Antibody Variants Against a Molybdopterin Synthase Sulfur Carrier Subunit

The target is the molybdopterin synthase sulfur carrier subunit from Caldilineaceae, possibly one domain of it. The binder is an antibody Fv, a heavy and a light variable domain.

Target sequence: MEVRVRLFATLRQQAGWSQQPLTLPDGATLRDALAEIDRQYPALSIGTRTFYAAVNQEYAKGEQLLRDGDEVAIFPPVSGGGIDERMTRWQDDGTAG

Starting design, heavy then light: VH: EVQLVESGGGLVQPGGSLRLSCAASGFTFDRYDMHWVRQAPGKGLEWVAVVIIIYGVTNYADSVKGRFTISADTSKNTAYLQMNSLRAEDTAVYYCSRPLSVDSFYPAYWGQGTLVTVSS VL: DIQMTQSPSSLSASVGDRVTITCRASQDTDGSVAWYQQKPGKAPKLLIYSDSTLQSGVPSRFSGSRSGTDFTLTISSLQPEDFATYYCQQHDIEYLSWTFGQGTKVEIK

In silico complex, binder last:
């Protein structure tokens, strides 16, 4: 299946693109998509960076099942600057700041 | 001065629809998340929905997911809550709220609220 | 979802009393807590954010503290204008939402 990846803010700047297709196995989850983005675009540091994700403009978590034609958006916790509190708040496995 | 003004509340029958508006002024509208929070008569505060305007991303409480749609029109500095398939338990005063700052998550600015009554 | 359990649900106190309201988070997420005052017919008013930081214009008799997942609002000397319902609130980072406690109604004797 194919999904569309959309990047915002500093992620867009680091990648040099705002939107790209991503091919995934059928039955893939958002977590699978994020892992594949990390493999194809290691400069984005998806595996070590704090971010939010949305599927079709609605906030989603890693277990969200994806379908062909879905849009996966990735964005930082804040748009401009104050990253400390929001960054730590998004991390769900106890990673300290 | 930051101002938020809710409107569009009223009496509606179960299964009906209603659209609330939150007119904003005194700040750069598209820089802030906008939220809806409701309060049933004599009850506590319940978060309903958020729109993260800069990313065009939404989220909803489980109790309203699939029935309510939050949106924003940056040309009008207005957030909306489209409420469909209304139920008696949706009866509440609905507040729109803005965080304290662009990188904050504390509801700090609130409108006066608008009452929605869903009569069974 | 994070649940915020607030206690007591109501209390009665006299002017000048020290009042303590407690809020407990169901999970330790390192998230900060804010406290709100709501008077009948009015929107909530932010008193304290980041556990202990007073909002501008809020009297110094209000204070907040944290111990693990227990958060406390204290009014050091209750005044007649402090008759209200108080709510704690935490940002639920995992669900990108706000969670409120059930509220504590403070009644003046």
């Amino acid at each position: 299946m194919e999904v569309r990846v959309r990047l915002f803010a500093t992620l867009r700047q680091q990648a040099g693109w705002s939107q790209q297709p991503l091919t995934l196995p059928d039955g893939a989850t958002l977590r699978d998509a994020l892992a594949e983005i990390d493999r194809q675009y290691p400069a984005l540091s998806i595996g070590t960076r704090t971010f939010y994700a949305a599927v079709n403009q609605e906030y989603a978590k890693g277990e969200q099942l994806l379908r062909d034609g879905d849009e996966v958006a990735i964005f930082p916790p804040v748009s401009g600057g104050g990253i400390d509190e929001r960054m730590t708040r998004w991390q769900d496995d106890g990673t300290a700041g | 001065e930051v101002q938020l003004v809710e409107s569009g509340g009223g009496l509606v029958q179960p299964g009906g629809s209603l659209r609330l508006s939150c007119a904003a002024s005194g700040f750069t509208f598209d820089r802030y998340d906008m939220h809806w929070v409701r309060q049933a008569p004599g009850k506590g505060l319940e978060w309903v929905a958020v729109v993260i305007i800069i990313y065009g991303v939404t989220n909803y409480a489980d109790s309203v997911k699939g029935r309510f749609t939050i949106s924003a029109d940056t040309s009008k500095n207005t957030a909306y809550l489209q409420m469909n398939s209304l139920r008696a338990e949706d009866t509440a005063v609905y507040y729109c709220s803005r965080p304290l700052s662009v990188d904050s998550f504390y509801p700090a600015y609130w409108g006066q609220g608008t009452l929605v009554t869903v009569s069974s | 979802d994070i649940q915020m359990t607030q206690s007591p649900s109501s209390l009665s106190a006299s002017v000048g009393d020290r009042v303590t309201i407690t809020c407990r988070a169901s999970q330790d997420t390192d998230g900060s807590v804010a406290w709100y005052q709501q008077k009948p017919g009015k929107a909530p008013k932010l008193l304290i954010y980041s556990d202990s930081t007073l909002q501008s214009g809020v009297p110094s008799r209000f204070s907040g503290s944290r111990s693990g997942t227990d958060f406390t609002l204290t009014i050091s000397s209750l005044q007649p204008e402090d008759f209200a319902t108080y709510y704690c609130q935490q940002h639920d980072i995992e669900y990108l939402s706000w969670t409120f406690g059930q509220g504590t109604k403070v009644e003046i004797k």

Residues are numbered sequentially along each chain. The structures and the binding changes alike are a model's predictions; nothing here is measured.

The site combines target strand residues Phe8, Tyr52, Ala54 and Phe75 with loop residues such as Gln57, Glu58, Tyr59, Lys61, Pro76, Val78 and Ser79. It is largely greasy and aromatic, with exposed backbone and a positive charge at Lys61. In the starting design, the heavy chain's second loop (CDR-H2) covers much of it, and the light chain's third loop (CDR-L3) reaches Tyr52, Tyr59 and Lys61. This design is the first template. A variant replaces it only when predicted to bind better.

1. Does a triple swap reduce binding to the target: glutamine in place of heavy Tyr55, serine in place of heavy Thr58, and methionine in place of light Leu96?

Result: Yes, the model predicts a large reduction, and the template stays. In the template, heavy Tyr55 lies against the target's Phe8, Phe75 and Pro76, and its side chain hydrogen-bonds to the backbone of Val78. Heavy Thr58 bonds to the backbone of Gln57 and Tyr59, and light Leu96 covers Tyr52 and Tyr59. The variant has no reliable predicted placement, so its new contacts can't be read. Losing the aromatic ring at 55 may contribute, but the three swaps are not separated.

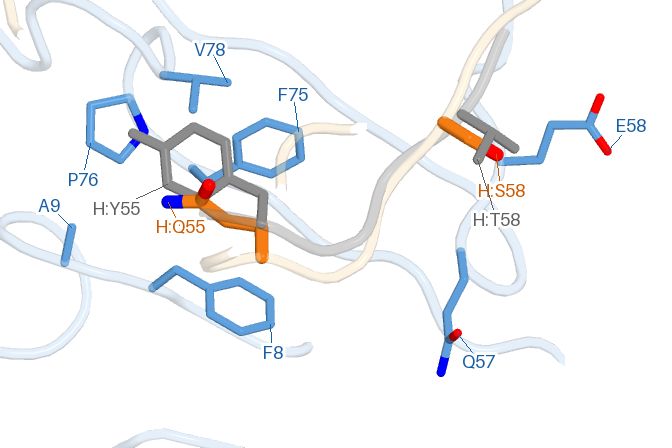
Close-up of glutamine in place of heavy Tyr55 and serine in place of heavy Thr58, near the target's Phe8, Gln57, Phe75 and Val78; old side chains are gray, new ones orange and target residues blue. These views use one predicted model apiece and draw its polar contacts as dashes; the text follows the consensus of the predictions, so the two can differ.

2. I would like to ask, if you don't mind, whether three swaps in CDR-H2 are bad news for the binding of the binder: phenylalanine in place of heavy Tyr55, glycine in place of heavy Val57, and alanine in place of heavy Thr58.

Result: Yes, bad news by prediction, and a large loss; the template stays. Heavy Val57 normally sits against the target's Ala54, Tyr59 and Phe75, between the contacts of Tyr55 and Thr58. The model cannot place this variant with confidence. Together the swaps remove two hydroxyls and a greasy side chain, which probably weakens the loop's hold, though no single swap can be blamed.

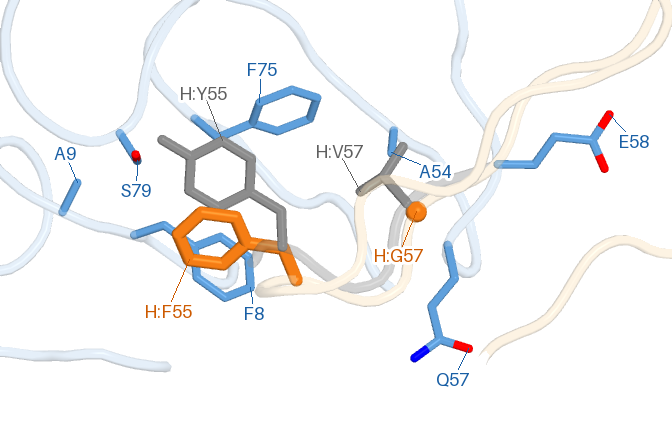
Close-up of phenylalanine in place of heavy Tyr55 and glycine in place of heavy Val57, laid onto the earlier design's pose, near the target's Phe8, Ala54 and Phe75.

3. We are trying to decide which designs to keep, so may I ask whether the variant with phenylalanine in place of heavy Asp33 and tyrosine in place of light Leu96 should bind the target worse than the template?

Result: Yes, much worse by prediction, so the template stays. Heavy Asp33, in CDR-H1, has no lasting contact with the target, while light Leu96 rests on the target's Tyr52 and Tyr59. The variant's placement is too uncertain to interpret. Tyrosine is bulkier than leucine and may crowd that spot, but the phenylalanine could equally be at fault.

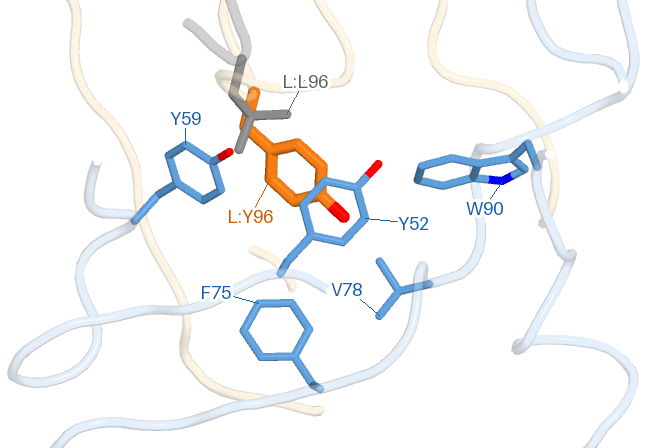
Close-up of tyrosine in place of light Leu96, near the target's Tyr52, Tyr59 and Val78.

4. Give a verdict on tryptophan in place of heavy Tyr55, made alone: tighter, looser, or same binding?

Result: Looser, by a wide predicted margin; the template stays. Tyr55 combines ring contacts on the target's Phe8, Phe75 and Pro76 with a side-chain hydrogen bond to the backbone of Val78. Tryptophan is also aromatic, yet no dependable pose emerges. Its larger side chain is a plausible reason, since this swap stands alone.

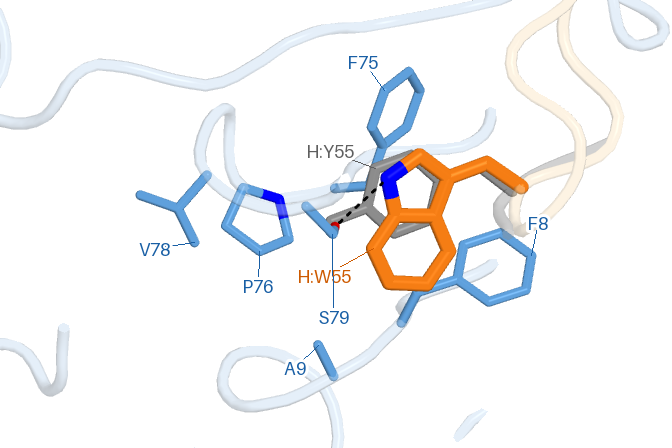
Close-up of tryptophan in place of heavy Tyr55, near the target's Phe8, Phe75, Pro76 and Val78.

5. Is binding impaired by glutamate in place of heavy Asp33, arginine in place of heavy Tyr55, and histidine in place of light Leu96?

Result: Yes, it is predicted to be impaired, plainly though not drastically, and the template stays. The binder now sits differently on the target. Heavy Glu33 hydrogen-bonds to Tyr59, Arg55 lies against Tyr52, Trp90 and Gln91, and light His96 meets Val78. The old contacts of Tyr55 with Phe8 and Phe75 are gone. A charged arginine likely suits that greasy patch poorly, but the swaps came as a set.

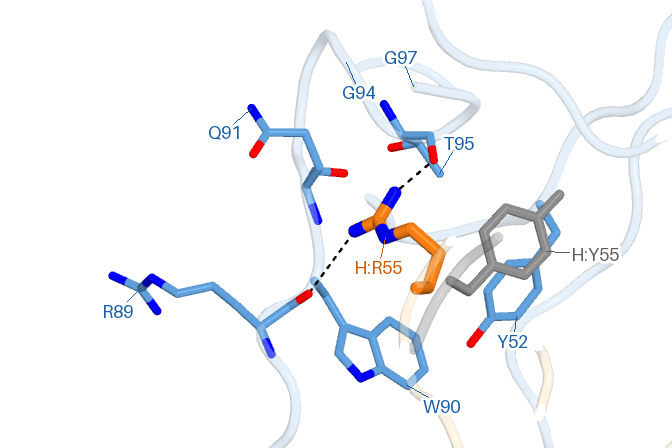
Close-up of arginine in place of heavy Tyr55, with the old binder laid onto the new pose, near the target's Tyr52, Trp90 and Gln91.

6. Does the combination of glycine in place of heavy Val57, tyrosine in place of light Ser32, and lysine in place of light Tyr95 reduce binding to the target?

Result: Yes, the expected reduction is large, and the template stays. Val57 touches the target's Ala54, Tyr59 and Phe75; light Tyr95 touches Lys61; light Ser32 makes no lasting contact. The variant has no trustworthy pose. Putting a positive lysine where the target already offers Lys61 invites repulsion, one possible cause among the three swaps.

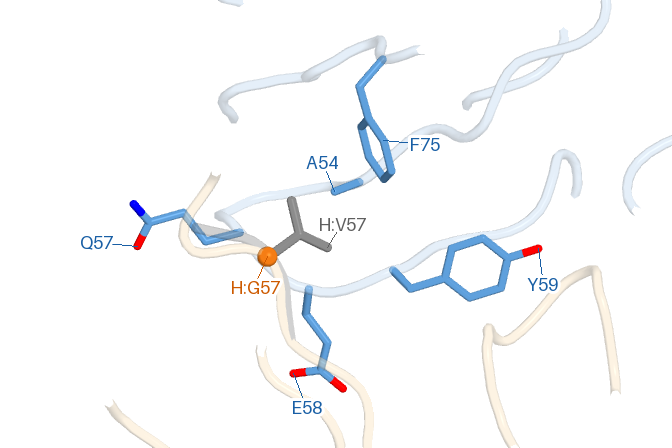
Close-up of glycine in place of heavy Val57, laid onto the earlier design's pose, near the target's Ala54, Tyr59 and Phe75.

7. I would like to ask whether this set is bad news for the binding of the binder: alanine in place of heavy Tyr55, aspartate in place of heavy Ser104, and glutamate in place of light Ser50.

Result: Yes, bad news, with a large predicted loss; the template stays. Neither serine has a steady contact with the target, whereas Tyr55 holds Phe8, Phe75, Pro76 and the backbone of Val78. The model finds no convincing placement. Alanine lacks both the ring and the hydroxyl of tyrosine, a likely contributor, though the two added negative charges remain untested alone.

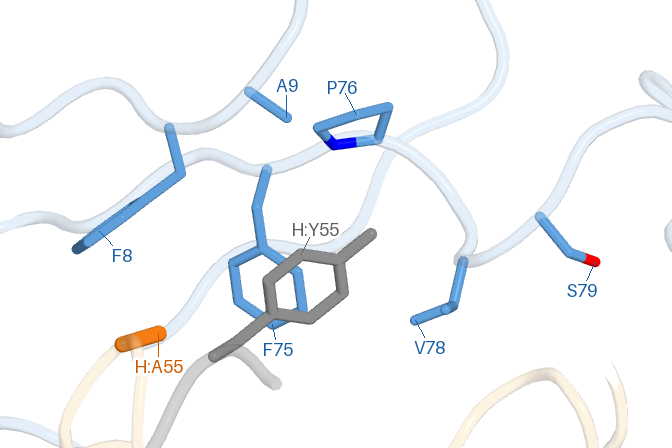
Close-up of alanine in place of heavy Tyr55, near the target's Phe8, Phe75, Pro76 and Val78.

8. We are still deciding which designs to keep, so may I ask whether the variant with only phenylalanine in place of heavy Tyr55 should bind the target worse than the template?

Result: Yes, plainly worse by prediction, and the template stays. Phe55 keeps the contacts with the target's Phe8, Phe75 and Pro76, but the hydrogen bond to the backbone of Val78 disappears and the pose shifts. Phenylalanine is tyrosine without the hydroxyl, so the lost polar contact is the likeliest reason.

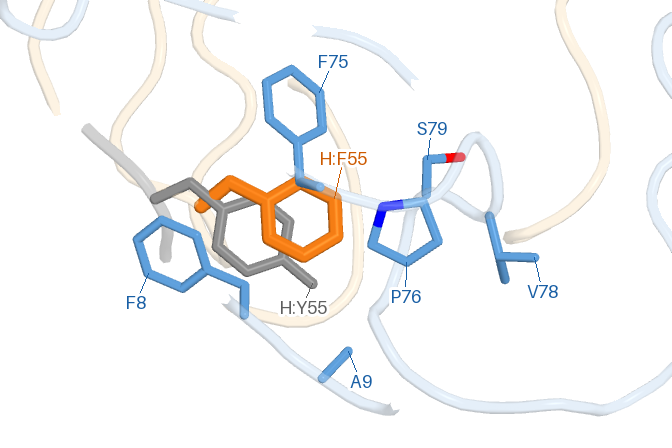
Close-up of phenylalanine in place of heavy Tyr55, near the target's Phe8, Phe75, Pro76 and Val78.

9. Give a verdict on three light-chain swaps, glycine in place of Ser50, tryptophan in place of Ile93, and serine in place of Leu96: tighter, looser, or same binding?

Result: Looser, with a large predicted drop; the template stays. Light Ile93 rests on the target's Arg89 and Trp90, Leu96 on Tyr52 and Tyr59, and Ser50 on nothing steady. The new arrangement can't be read with confidence. Serine is small and polar, so it probably covers the two tyrosines less well than leucine, but the swaps are not separated.

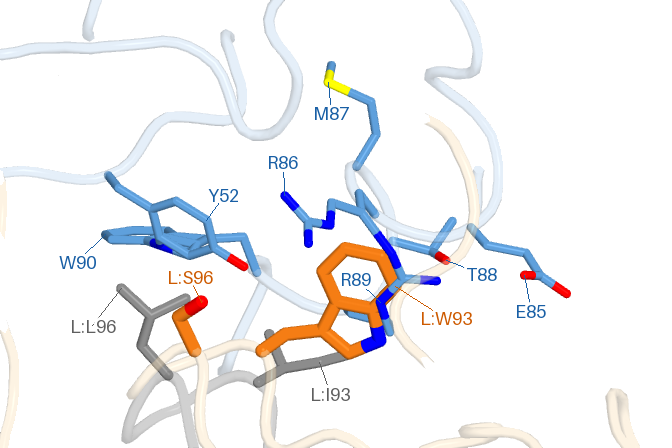
Close-up of tryptophan in place of light Ile93 and serine in place of light Leu96, laid onto the earlier design's pose, near the target's Tyr52, Arg89 and Trp90.

10. Is binding impaired by tyrosine in place of heavy Asp33, proline in place of heavy Gly56, and asparagine in place of light Tyr95?

Result: No, it is predicted to be preserved, about level with the template, which stays. The pose shifts. Heavy Tyr33 gains contact with the target's Val78, and Pro56 presses on Gln57, which Gly56 only grazed. Light Asn95 exchanges Tyr95's packing on Lys61 for a hydrogen bond to it. The new contacts may simply offset what the shift costs.

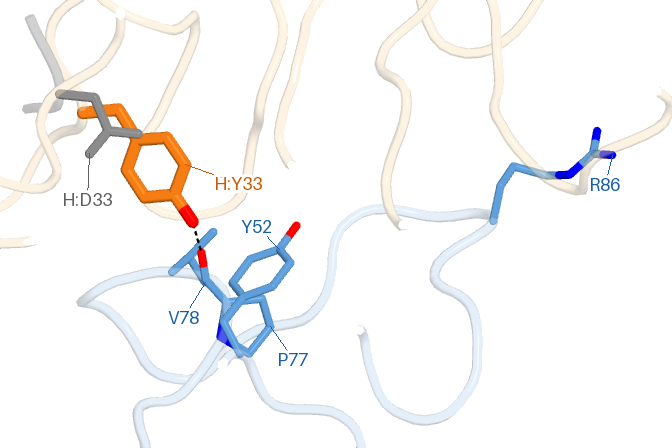
Close-up of tyrosine in place of heavy Asp33, near the target's Tyr52, Pro77, Val78 and Arg86.

11. Does the pair of swaps, histidine in place of heavy Asn59 and glycine in place of light Ser32, reduce binding to the target?

Result: No, predicted binding holds at about the same level, and the template stays. His59 still lies against the target's Tyr59, as Asn59 does, and light position 32 has no steady contact either way. The pose shifts and heavy Tyr60 loses its contact with Glu58. Keeping the Tyr59 contact may explain why little changes.

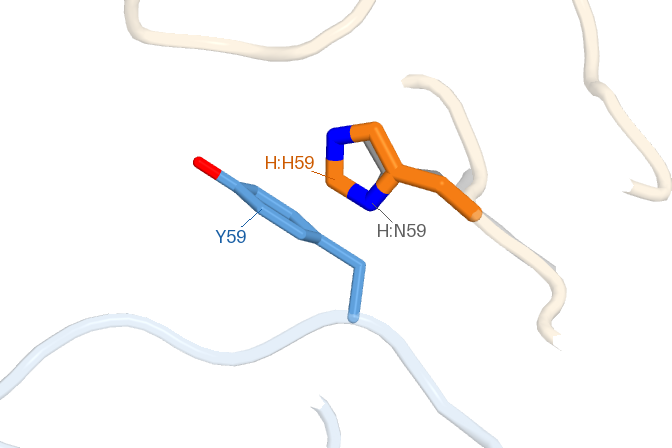
Close-up of histidine in place of heavy Asn59, near the target's Tyr59.

12. I would like to ask whether glycine in place of heavy Tyr55, together with arginine in place of heavy Phe105, is bad news for the binding of the binder.

Result: Yes, bad news, and a large loss by prediction; the template stays. Tyr55 has its usual contacts, and Phe105, in CDR-H3, rests on the target's Arg89. The variant gets no reliable pose. Glycine has no side chain to replace the tyrosine's contacts, a probable factor, though the arginine may share the blame.

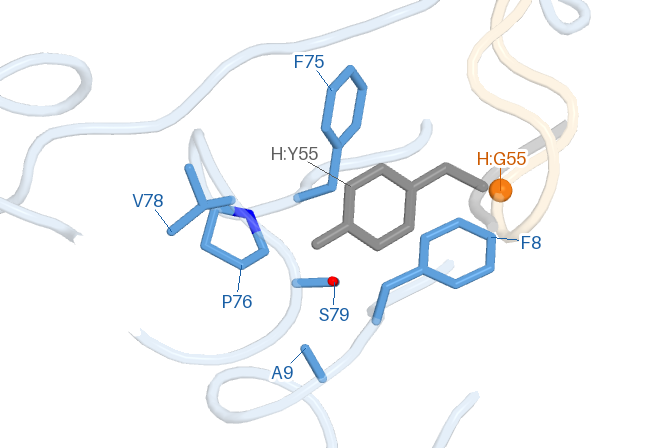
Close-up of glycine in place of heavy Tyr55, laid onto the earlier design's pose, near the target's Phe8, Phe75, Pro76 and Val78.

13. With the same decision in mind, may I ask whether the variant with only glutamate in place of light Tyr95 should bind the target worse than the template?

Result: No, it should bind better, a plain predicted gain. Where Tyr95 packed against the target's Lys61, Glu95 forms a salt bridge with it, and the pose shifts. Opposite charges attract, which is the likely reason. Light Glu95 is carried forward in the new template.

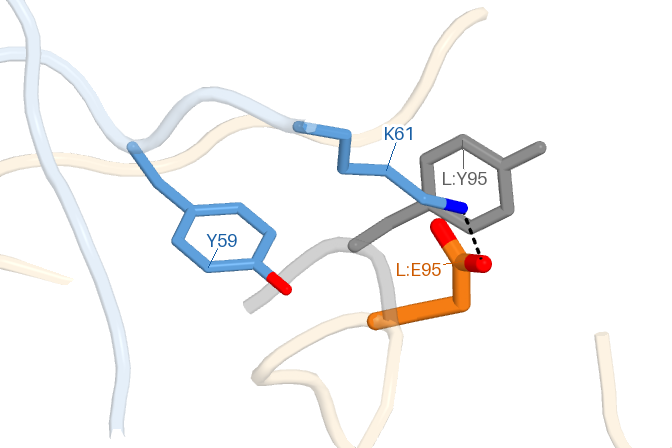
Close-up of glutamate in place of light Tyr95, near the target's Tyr59 and Lys61.

14. Give a verdict on glycine in place of heavy Asp103 plus tryptophan in place of heavy Phe105, both in CDR-H3: tighter, looser, or same binding?

Result: Tighter, a plain gain by prediction. In the current template Phe105 rests on the target's Val78; Trp105 instead lies against Asp84. Gly103 only brushes Val78, Ser79 and Gly80. The pose shifts, and heavy Ile54 now meets Val78. That added greasy contact may help, but the credit can't be divided. Both swaps join the template.

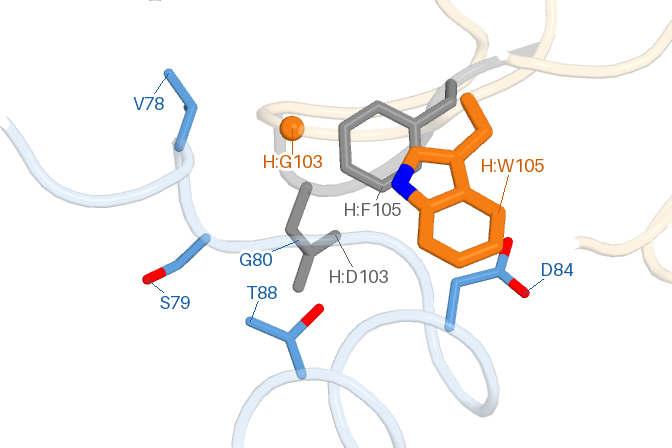
Close-up of glycine in place of heavy Asp103 and tryptophan in place of heavy Phe105, with the old binder laid onto the new pose, near the target's Val78, Ser79 and Asp84.

15. Is binding impaired by proline in place of heavy Asp33, aspartate in place of heavy Gly103, and tyrosine in place of light His91?

Result: Not at all; it is predicted to be enhanced, again plainly. The aspartate restores the starting residue at 103, where it just skims the target's Val78 and Ser79. Pro33 and light Tyr91 have no steady target contact. The pose shifts and heavy Val102 gains contact with Val78, which may help, but the swapped residues' own contacts don't explain the gain. All three swaps enter the template.

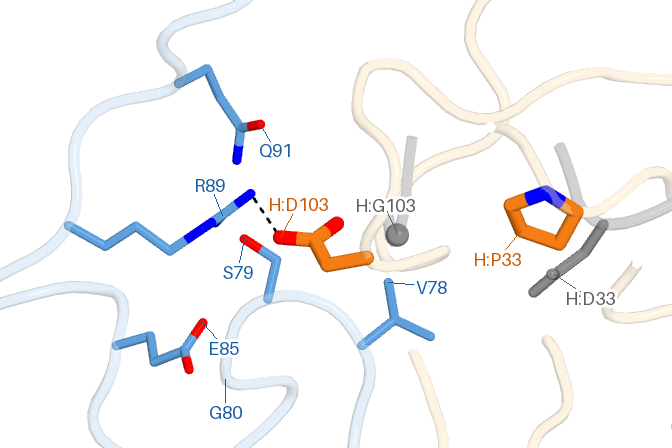
Close-up of aspartate in place of heavy Gly103 and proline in place of heavy Asp33, near the target's Val78, Ser79 and Gly80.

16. Does methionine in place of heavy Tyr55, made alone, reduce binding to the target?

Result: Yes, the predicted reduction is large, and the template stays. In this template Tyr55 packs against the target's Phe8, Phe75 and Val78, and its side chain bonds to the backbone of Pro76. Met55 keeps only Phe8 and Phe75. The pose shifts, and heavy Ile54 and Val102 both lose Val78. Methionine is greasy but has neither ring nor hydroxyl, which probably accounts for much of the loss.

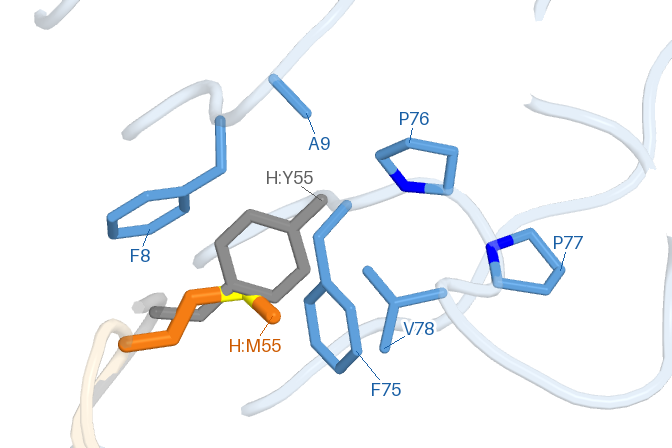
Close-up of methionine in place of heavy Tyr55, near the target's Phe8, Phe75, Pro76 and Val78.

17. I would like to ask whether threonine in place of heavy Tyr109, valine in place of light Thr29, and phenylalanine in place of light Thr53 are bad news for the binding of the binder.

Result: Yes, moderately bad news by prediction, and the template stays. None of these positions has a lasting contact with the target before or after, although the pose shifts. The contacts don't explain the loss.

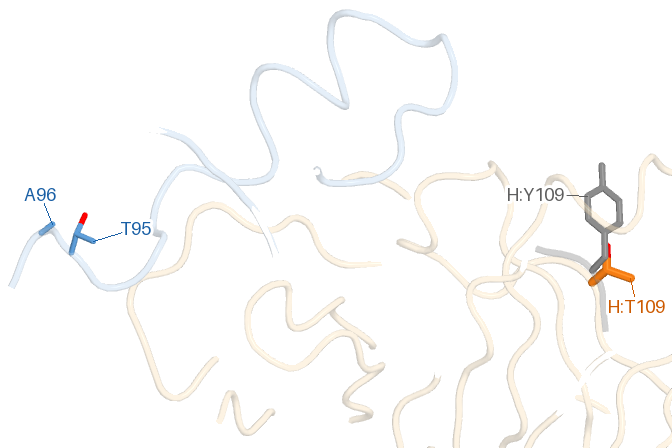
Close-up of threonine in place of heavy Tyr109, near the target's Thr95 and Ala96.

18. For the same choice of designs, may I ask whether the variant with isoleucine in place of heavy Thr58, aspartate in place of light Ser32, and lysine in place of light Tyr49 should bind the target worse than the template?

Result: Yes, far worse by prediction, so the template stays. Thr58 bonds to the target's Gln57 through both backbone and side chain, and to Tyr59 through backbone. Light Ser32 only grazes Arg86, and Tyr49 has no steady contact. No confident placement appears. Isoleucine cannot make the side-chain hydrogen bond, a plausible but unisolated cause.

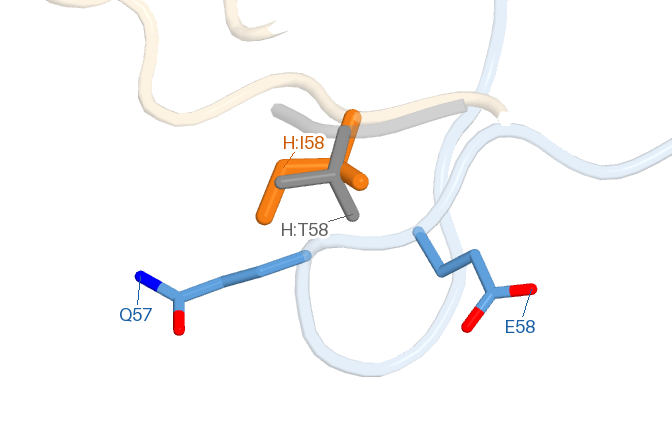
Close-up of isoleucine in place of heavy Thr58, laid onto the earlier design's pose, near the target's Gln57 and Glu58.

The best design overall is therefore the template from variant 15. It differs from the start by heavy Pro33 and Trp105 and light Tyr91 and Glu95, and is predicted to bind far better.

Final design, heavy then light: VH: EVQLVESGGGLVQPGGSLRLSCAASGFTFDRYPMHWVRQAPGKGLEWVAVVIIIYGVTNYADSVKGRFTISADTSKNTAYLQMNSLRAEDTAVYYCSRPLSVDSWYPAYWGQGTLVTVSS VL: DIQMTQSPSSLSASVGDRVTITCRASQDTDGSVAWYQQKPGKAPKLLIYSDSTLQSGVPSRFSGSRSGTDFTLTISSLQPEDFATYYCQQYDIEELSWTFGQGTKVEIK

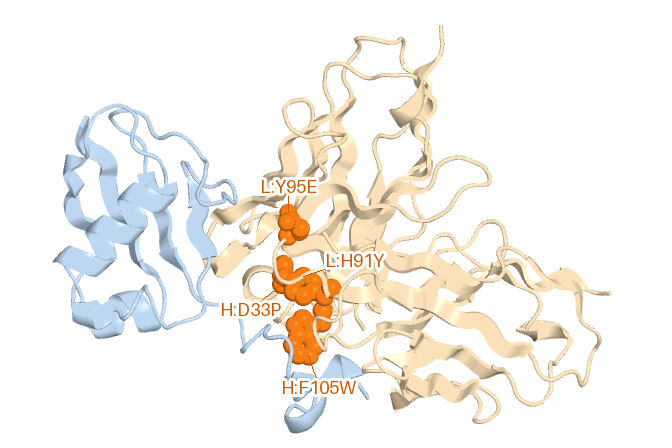
The whole final complex, target pale blue and binder pale orange, with the side chains that differ from the start as orange spheres.

What does this target want from a binder? The predictions favor tyrosine at heavy 55, with its ring on the target's Phe8 and Phe75 and its hydroxyl bonded to nearby backbone. Phenylalanine, tryptophan and methionine each lose on their own there, so neither grease nor a ring alone suffices. At light 95 they favor a negative side chain facing Lys61; glutamate gains by itself, while lysine appears only in a failed set.

Other lessons are more tentative. Keep valine at heavy 57, threonine at heavy 58 and leucine at light 96: every replacement tried there lost, but always alongside other swaps. Greasy side chains at heavy 54 and 102 seem useful against Val78. Tryptophan at heavy 105 and proline at heavy 33 arrived in winning sets, without separate proof. Heavy 59 seems to tolerate histidine. Above all, avoid trimming, enlarging or charging heavy 55, and be wary of positions without contacts, since swaps there can also come with a predicted loss.